Substitutions in a minibinder against an Alistipes DUF3244 protein

The starting design is a helical minibinder of 83 residues, and it has no well-defined way of sitting on its target, a DUF3244 domain-containing protein from Alistipes. All structures and binding outcomes here are computed predictions, not experimental measurements.

Target sequence, which may be one domain of the protein: MGQYKYGRRNQKLMTNLIFFGIPASWSLYLAVDYFQGDSSRGFFGLLPPEIRLYAFMSSLAIGIGVAYVGFRSMVKGSQIDGEIRLEAGRLRMDVRYGNRVEPVELEIRELTFVENDDERMRIASPGGEYIFNSSGFVSGDEYQKFRMEMTCEKYKK

Starting binder sequence: SSNDLIDVLQELHNALSEAKIDSQSIKDARRQLLKNFEQVGKGADQAAIIRDSLRRIEEALPEFNADDQARLRAIAEKLRALL

Folding the sequences together gives this model.
């Protein structure tokens, strides 16, 4: 009977601010500082003139690299994004397979619990493995309630 | 019955988790509860599981506030009723 929200939607705003917004703002600040013609007083003014271009290019490359890694991490996010329902001993959820989102219904008693700890639950079915990270739930309490309900349904007769 | 025990053990796990106590003894108790669910499903001695659960509740009580202690004592009474 449990319903749980799962996915990166509650965390996607914060992740976007950290991995794109802050690096992009910093890179823009550095570019403005470098090109305004008073680089001797700005951030680059702390450096010898001979290396200011290399320092600027290096900081830009690092900023782009961090943003790229963050973007790749977001694209490779959880296959499960949405509501998870536990009803009548069955686990119901929407699972992303490439560009398609398909409903999946699994019999909890037939699942194999590969991992079941405070950080994540990994389950295996004939159709594949599914991972539920505690960070994907609204709170750690919601994860623990989900984890316990799954475990209880697995072992009820 | 075993389903009644599973329901009470689930209630116990929820009470331990919702109290939000960050101690190793509570973490160990939650891990043991998950193991106990597996053992009940395999037909293990329920009286032994109940007695172990009651002992762990008594050992953990001092770490909880008054409201959570009352909740845990109510769960302990449910466990005793299953013996």
């Amino acid at each position: 009977m449990g319903q749980y929200k799962y996915g990166r939607r509650n965390q996607k705003l914060m992740t976007n601010l950290i991995f794109f917004g802050i690096p992009a703002s910093w890179s823009l600040y550095l570019a403005v500082d470098y090109f305004q013609g008073d680089s001797s007083r700005g951030f680059f003014g702390l450096l010898p003139p001979e290396i200011r271009l290399y320092a600027f290019m290096s900081s830009l490359a690092i900023g782009i690299g961090v943003a790229y890694v963050g973007f790749r991490s977001m694209v490779k996010g959880s296959q499960i994004d949405g509501e998870i329902r536990l009803e009548a001993g069955r686990l119901r959820m929407d699972v992303r397979y490439g560009n398609r989102v398909e409903p999946v219904e699994l019999e909890i008693r037939e699942l194999t619990f590969v991992e079941n700890d405070d950080e994540r639950m990994r389950i295996a079915s004939p159709g594949g493995e599914y991972i539920f990270n505690s960070s994907g739930f609204v709170s750690g309490d919601e994860y623990q309630k989900f984890r316990m309900e799954m475990t209880c349904e697995k072992y009820k007769k | 019955s075993s389903n009644d025990l599973i329901d009470v053990l689930q209630e116990l796990h929820n009470a331990l988790s919702e109290a939000k106590i960050d101690s190793q003894s509570i973490k160990d108790a939650r891990r043991q509860l998950l193991k106990n669910f597996e053992q009940v499903g395999k037909g293990a001695d329920q009286a032994a599981i109940i007695r172990d659960s009651l002992r762990r509740i008594e050992e953990a009580l001092p770490e909880f506030n008054a409201d959570d202690q009352a909740r845990l004592r109510a769960i302990a009474e449910k466990l005793r009723a299953l013996l």

Each variant makes one substitution in the template, meaning the best design so far, and is compared with it.

1. E18D shortens Glu18, on helix 1 of the binder, while keeping its charge. With the starting pose unsettled, we cannot say what Glu18 touches. The substitution is predicted to leave affinity for the target about where it was, and the template stays. The variant's pose is also uncertain, so we learn only that a shorter acid seems tolerable here.

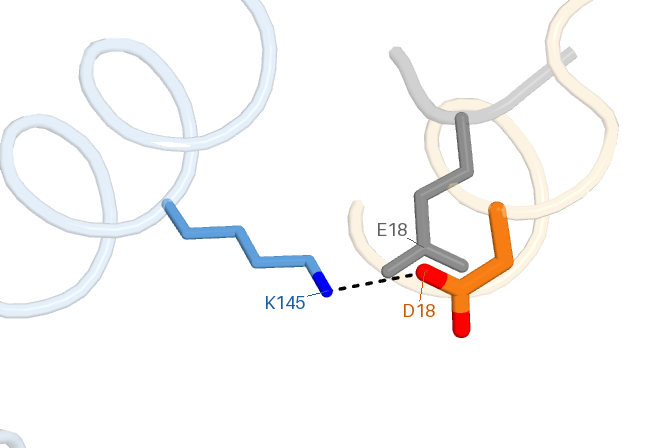
E18D beside target Lys145, with the old side chain in gray, the new one in orange and the target's residues in blue. These views use one predicted model apiece and draw its polar contacts as dashes; the discussion ignores those that don't recur across predictions.

2. R30E reverses the charge of Arg30 on binder helix 2, another residue with no assignable partner. Under R30E, the modelled interface becomes weaker. There is no reliable pose to explain why, though the position may prefer a positive charge.

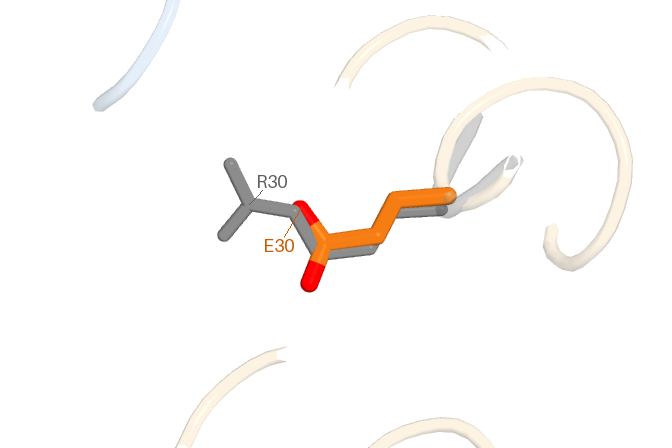
R30E, with the old binder laid onto the new pose and no target residue near enough to draw.

3. S17H puts an imidazole ring in place of the small Ser17 on binder helix 1, whose contacts are likewise unknown. When you make this substitution, predicted affinity holds, and serine stays in the template. His17 can be placed, however: it hydrogen-bonds to target Asp141 and rests against both that residue and Gln144. The position evidently can reach the target, although these contacts bring no clear gain.

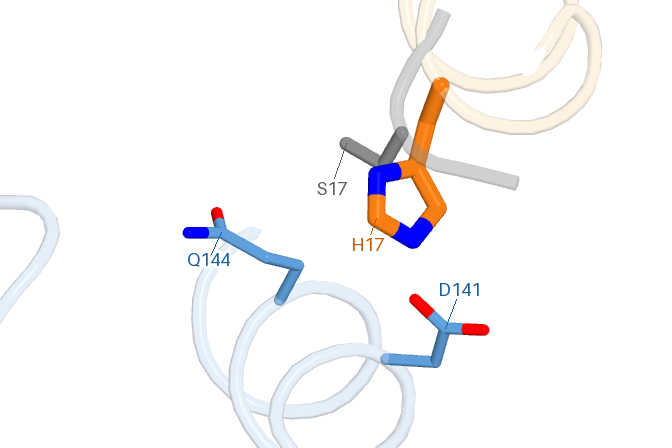
S17H with target Asp141 and Gln144.

4. Q10I replaces the polar Gln10 on binder helix 1, which has no defined contacts yet, with a branched hydrocarbon. The substitution compromises predicted affinity. The variant does not settle on the target, so any role for glutamine's reach or its amide is conjecture.

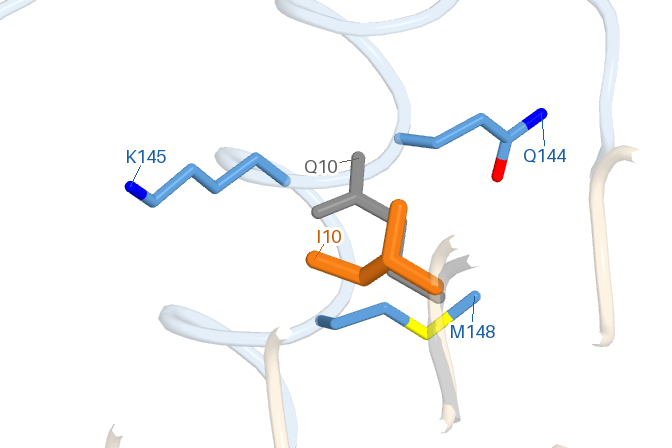
Q10I near target Gln144, Lys145 and Met148, with the old binder superposed on the new pose.

5. E18V returns to binder Glu18, still without a known partner, and makes it small and nonpolar. Under E18V, the interface is expected to weaken. The pose remains unresolved, but since aspartate is tolerated and valine is not, the acidic group probably matters more than the length of the side chain.

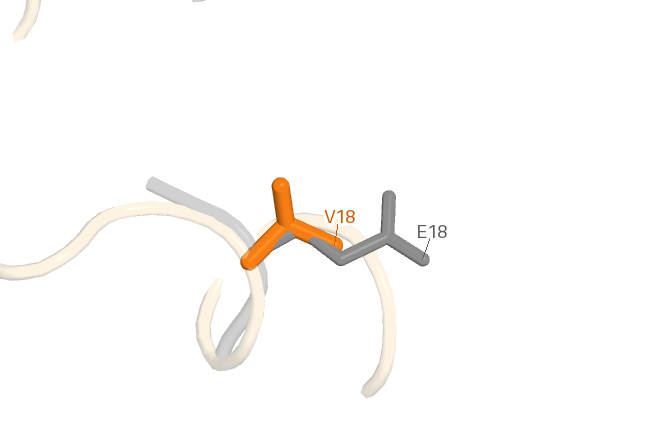
E18V, with the old binder overlaid on the new pose and no target residue within drawing range.

6. H13F exchanges His13 on binder helix 1, whose contacts cannot be read in the starting design, for a nonpolar ring. When you put H13F into the binder, predicted affinity rises, and this variant becomes the template. The complex now has a defined pose, with Phe13 lying against target Gln144 and Met148, a helical turn apart. A phenyl ring pairs well with methionine and is easier to strip of water than histidine, which plausibly accounts for the gain.

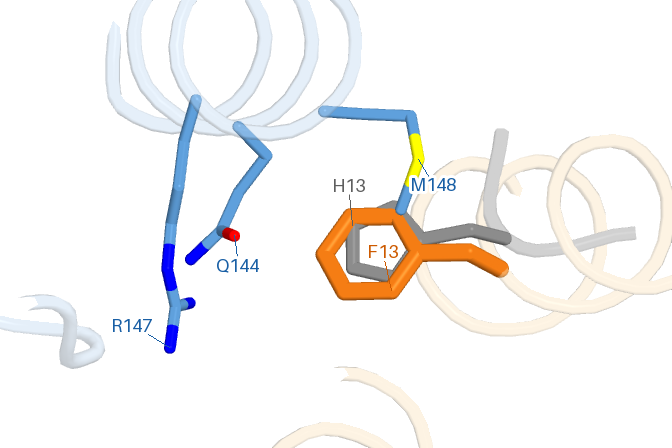
H13F with target Gln144, Arg147 and Met148.

7. R30M keeps a long side chain at binder position 30 but removes its charge. In the new template, Arg30 forms a salt bridge with target Asp118 and also lies near the like charge of target Arg147. The substitution lowers predicted affinity, and the pose becomes uncertain. Both replacements of Arg30 fare worse, which suggests that its positive charge is worth more than any repulsion it causes.

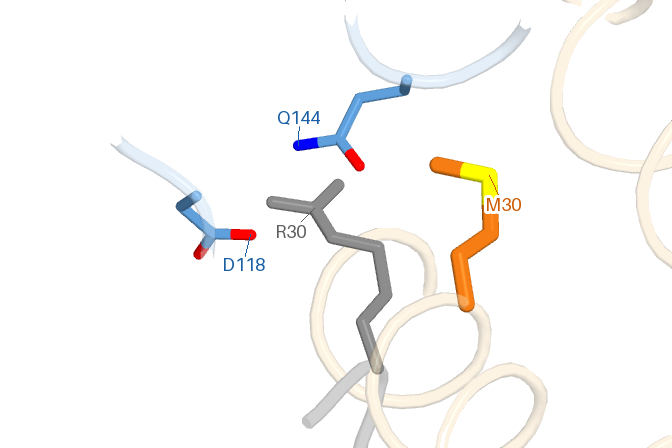
R30M with target Asp118 and Gln144.

8. D7A trims Asp7 on binder helix 1, which makes a salt bridge with target Lys156. Under D7A, the computed interface becomes weaker, and the binder no longer has a clear placement. Alanine cannot pair with lysine, so the likely cost is a charge interaction that secures this end of the helix.

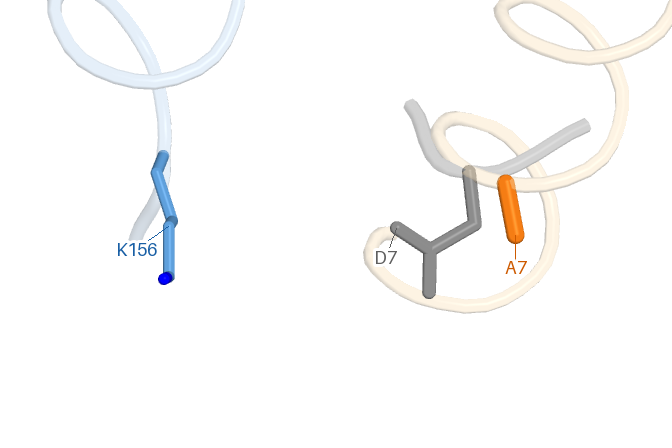
D7A with target Lys156.

9. I6A cuts back the neighbouring binder residue, Ile6, which leans on that same target Lys156. With I6A in the binder, predicted affinity falls. Again no dependable pose emerges. Lysine offers a long hydrocarbon stem as well as a charge, and a methyl group is probably too small to cover it.

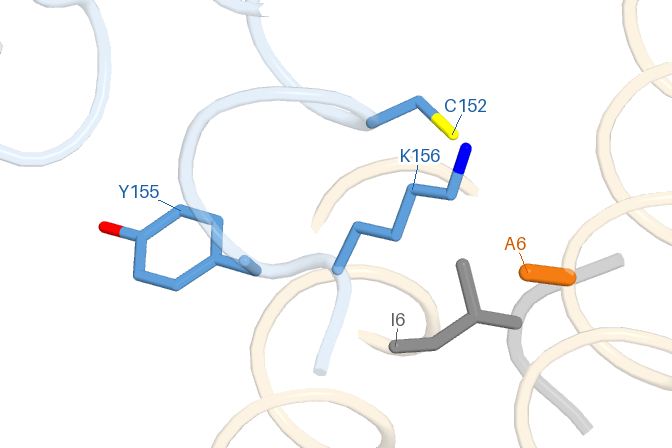
I6A with target Cys152, Tyr155 and Lys156.

10. F37V puts a smaller hydrophobic residue in place of Phe37 on binder helix 2, which contacts target Met148, Thr151 and Cys152. The substitution greatly boosts predicted affinity and joins H13F in the template. Val37 sits against target Thr151, Cys152 and Tyr155. Elsewhere, binder Asn3 now reaches target Lys156, and binder Leu34 reaches target Met148. Those added contacts suggest that the ring was propping the surfaces apart and that valine lets both binder helices seat more closely.

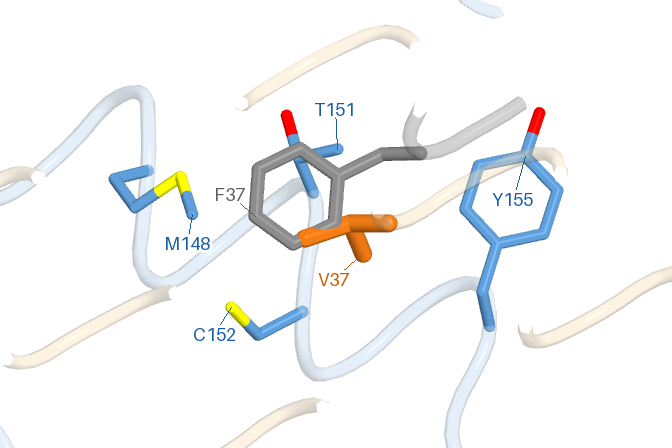
F37V with target Met148, Thr151, Cys152 and Tyr155.

11. A48K adds a long, positive side chain on binder helix 3, where Ala48 has no consistent contact with the target. Under A48K, the predicted interface is neither stronger nor weaker, and the template is unchanged. Lys48 finds no lasting partner either, presumably because it lies outside the binding face.

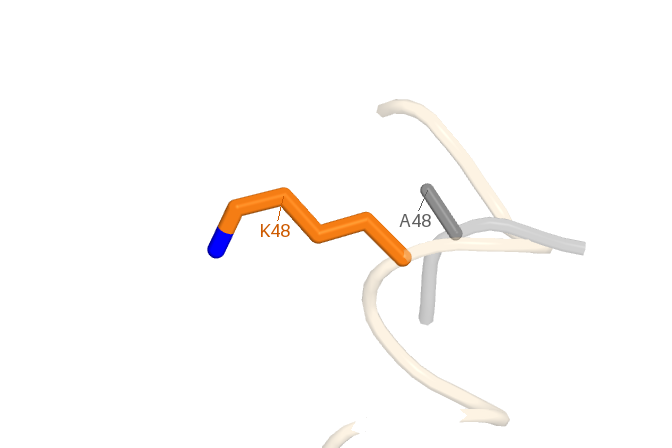
A48K, with no target residue close enough to show.

12. L9E introduces an acid at Leu9 on binder helix 1, which only grazes target Met148. When you make this substitution, predicted affinity holds, so it is not carried forward. Glu9 brushes Met148 just as lightly, and a salt bridge appears elsewhere between binder Arg31 and target Asp118. Position 9 seems too peripheral for its chemistry to count for much.

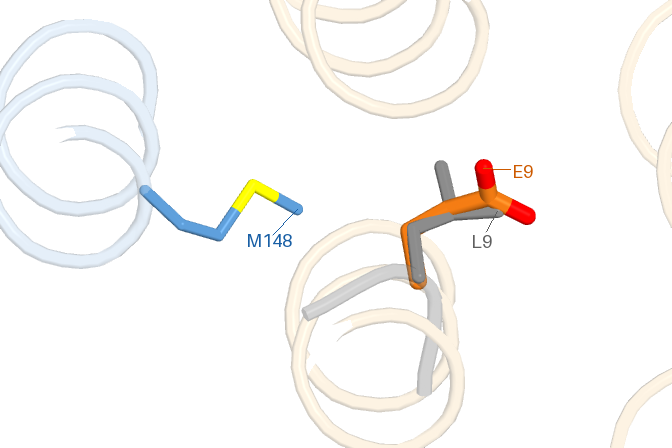
L9E with target Met148.

13. S2V alters the start of binder helix 1, where Ser2 makes glancing contact with target Lys157. The substitution is predicted to spare affinity, and the template stays. Val2 skims target Tyr155 instead. Binder Arg30 and Arg31 gain salt bridges to target Asp141 and Asp118, respectively, and binder Lys42 meets Tyr155. Meanwhile, binder Leu34 loses target Thr151, and binder Val37 loses Tyr155. These gains and losses may simply cancel.

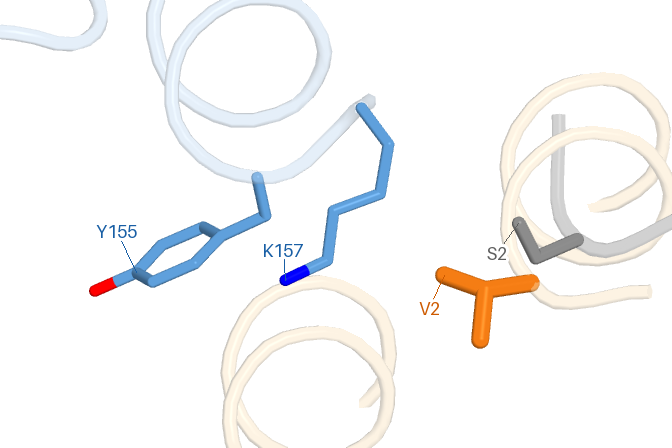
S2V with target Tyr155 and Lys157.

14. L9I changes the branching of binder Leu9, at the fringe of target Met148. Under L9I, the modelled interface keeps about the same strength, and leucine is retained. Ile9 makes no persistent target contact. That both glutamate and isoleucine are accepted supports a minor role for this position.

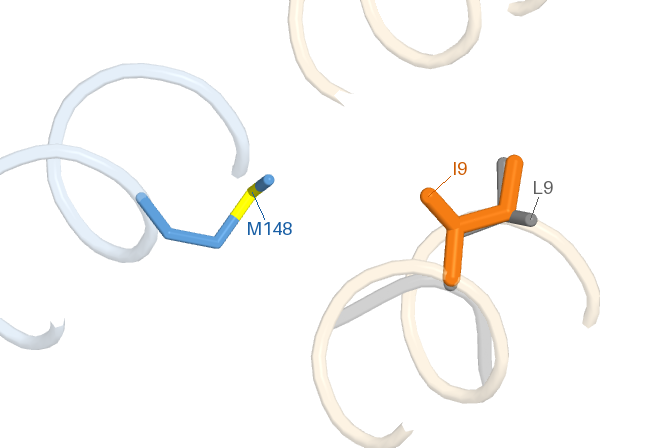
L9I with target Met148.

15. L34D places a charge on binder helix 2, where Leu34 lies against target Arg147, Met148 and Thr151. When you put L34D into the binder, predicted affinity holds, and the template keeps leucine. Asp34 stays against Arg147 and Thr151, forms a salt bridge with the arginine, and hydrogen-bonds to target Asn116 and Thr151. Binder Arg30, Arg31 and Lys42 gain the same contacts as in S2V, while binder Gln10 comes off target Met148 and binder Val37 off target Tyr155. Polar interactions appear to make up for the lost packing.

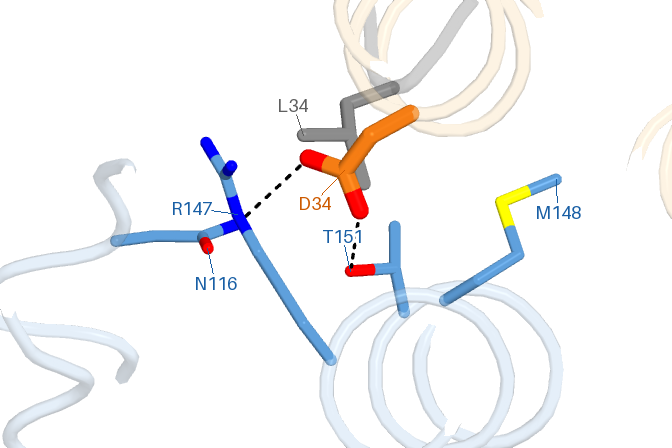
L34D with target Asn116, Arg147, Met148 and Thr151.

16. S17V puts a branched, nonpolar residue at binder Ser17, which in this template only just reaches target Asp141 and Gln144. The substitution boosts predicted affinity and is carried forward. Val17 makes fuller contact with both residues, probably filling space that serine leaves open. Histidine reaches them too without benefit, so compact shape may matter, although that variant uses a different template.

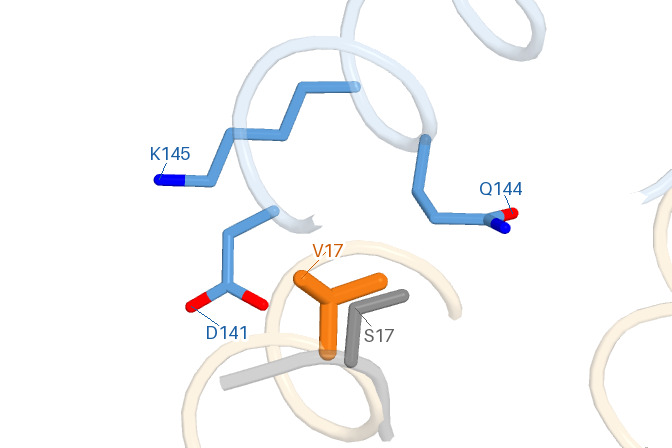
S17V with target Asp141, Gln144 and Lys145.

17. I6V removes one carbon from binder Ile6, which now rests against target Cys152, Tyr155 and Lys156. Under I6V, the interface is predicted to be neither stronger nor weaker, and isoleucine stays. Val6 gives up Tyr155 but keeps Cys152 and Lys156. Set beside the loss with alanine in an earlier template, this suggests that the position needs some hydrophobic bulk and that valine supplies enough.

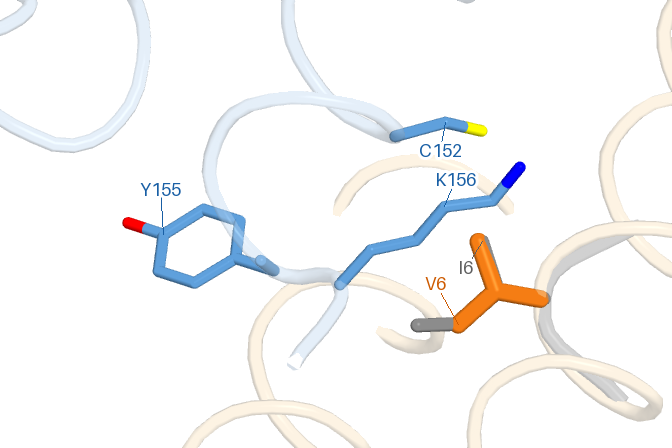
I6V with target Cys152, Tyr155 and Lys156.

The best design of the series is variant 16, which combines H13F, S17V and F37V. Its predicted binding is far better than that of the starting design, and its modelled interface is well defined.

Final binder sequence: SSNDLIDVLQELFNALVEAKIDSQSIKDARRQLLKNVEQVGKGADQAAIIRDSLRRIEEALPEFNADDQARLRAIAEKLRALL

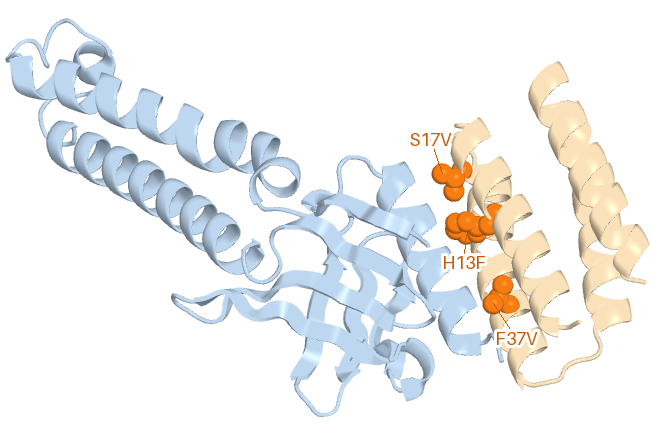
The whole final complex, with the target in pale blue, the binder in pale orange and the side chains changed by H13F, S17V and F37V as orange spheres.

The predictions favor a binder that lays helices 1 and 2 along the target's helical surface from Asp141 to Tyr155. The centre calls for nonpolar side chains of well-matched size: binder Phe13 against target Gln144 and Met148, and binder Val37 among target Met148, Thr151, Cys152 and Tyr155. On either side, the binder does best with a compact valine at 17 and with isoleucine or valine at 6. Binder Gln10, lying on target Met148 and Cys152, is worth keeping, while position 34 accepts either leucine's packing or aspartate's polar contacts.

Around this centre, the predictions favor complementary charges. Binder Asp7 pairs with target Lys156, and binder Glu18 with target Lys145. Binder Lys20 pairs with target Asp141, and binder Asn3 and Glu38 touch the target's C-terminal end, though these positions are untested. Arginine is preferred at binder position 30, even though it is not among the final design's steady contacts.

The changes to avoid, as modelled, are removing the binder's charges at 7, 18 or 30, shrinking 6 to alanine, placing isoleucine at 10, and returning to histidine at 13, serine at 17 or the bulky phenylalanine at 37. The substitutions tried at binder positions 2, 9 and 48 make little predicted difference.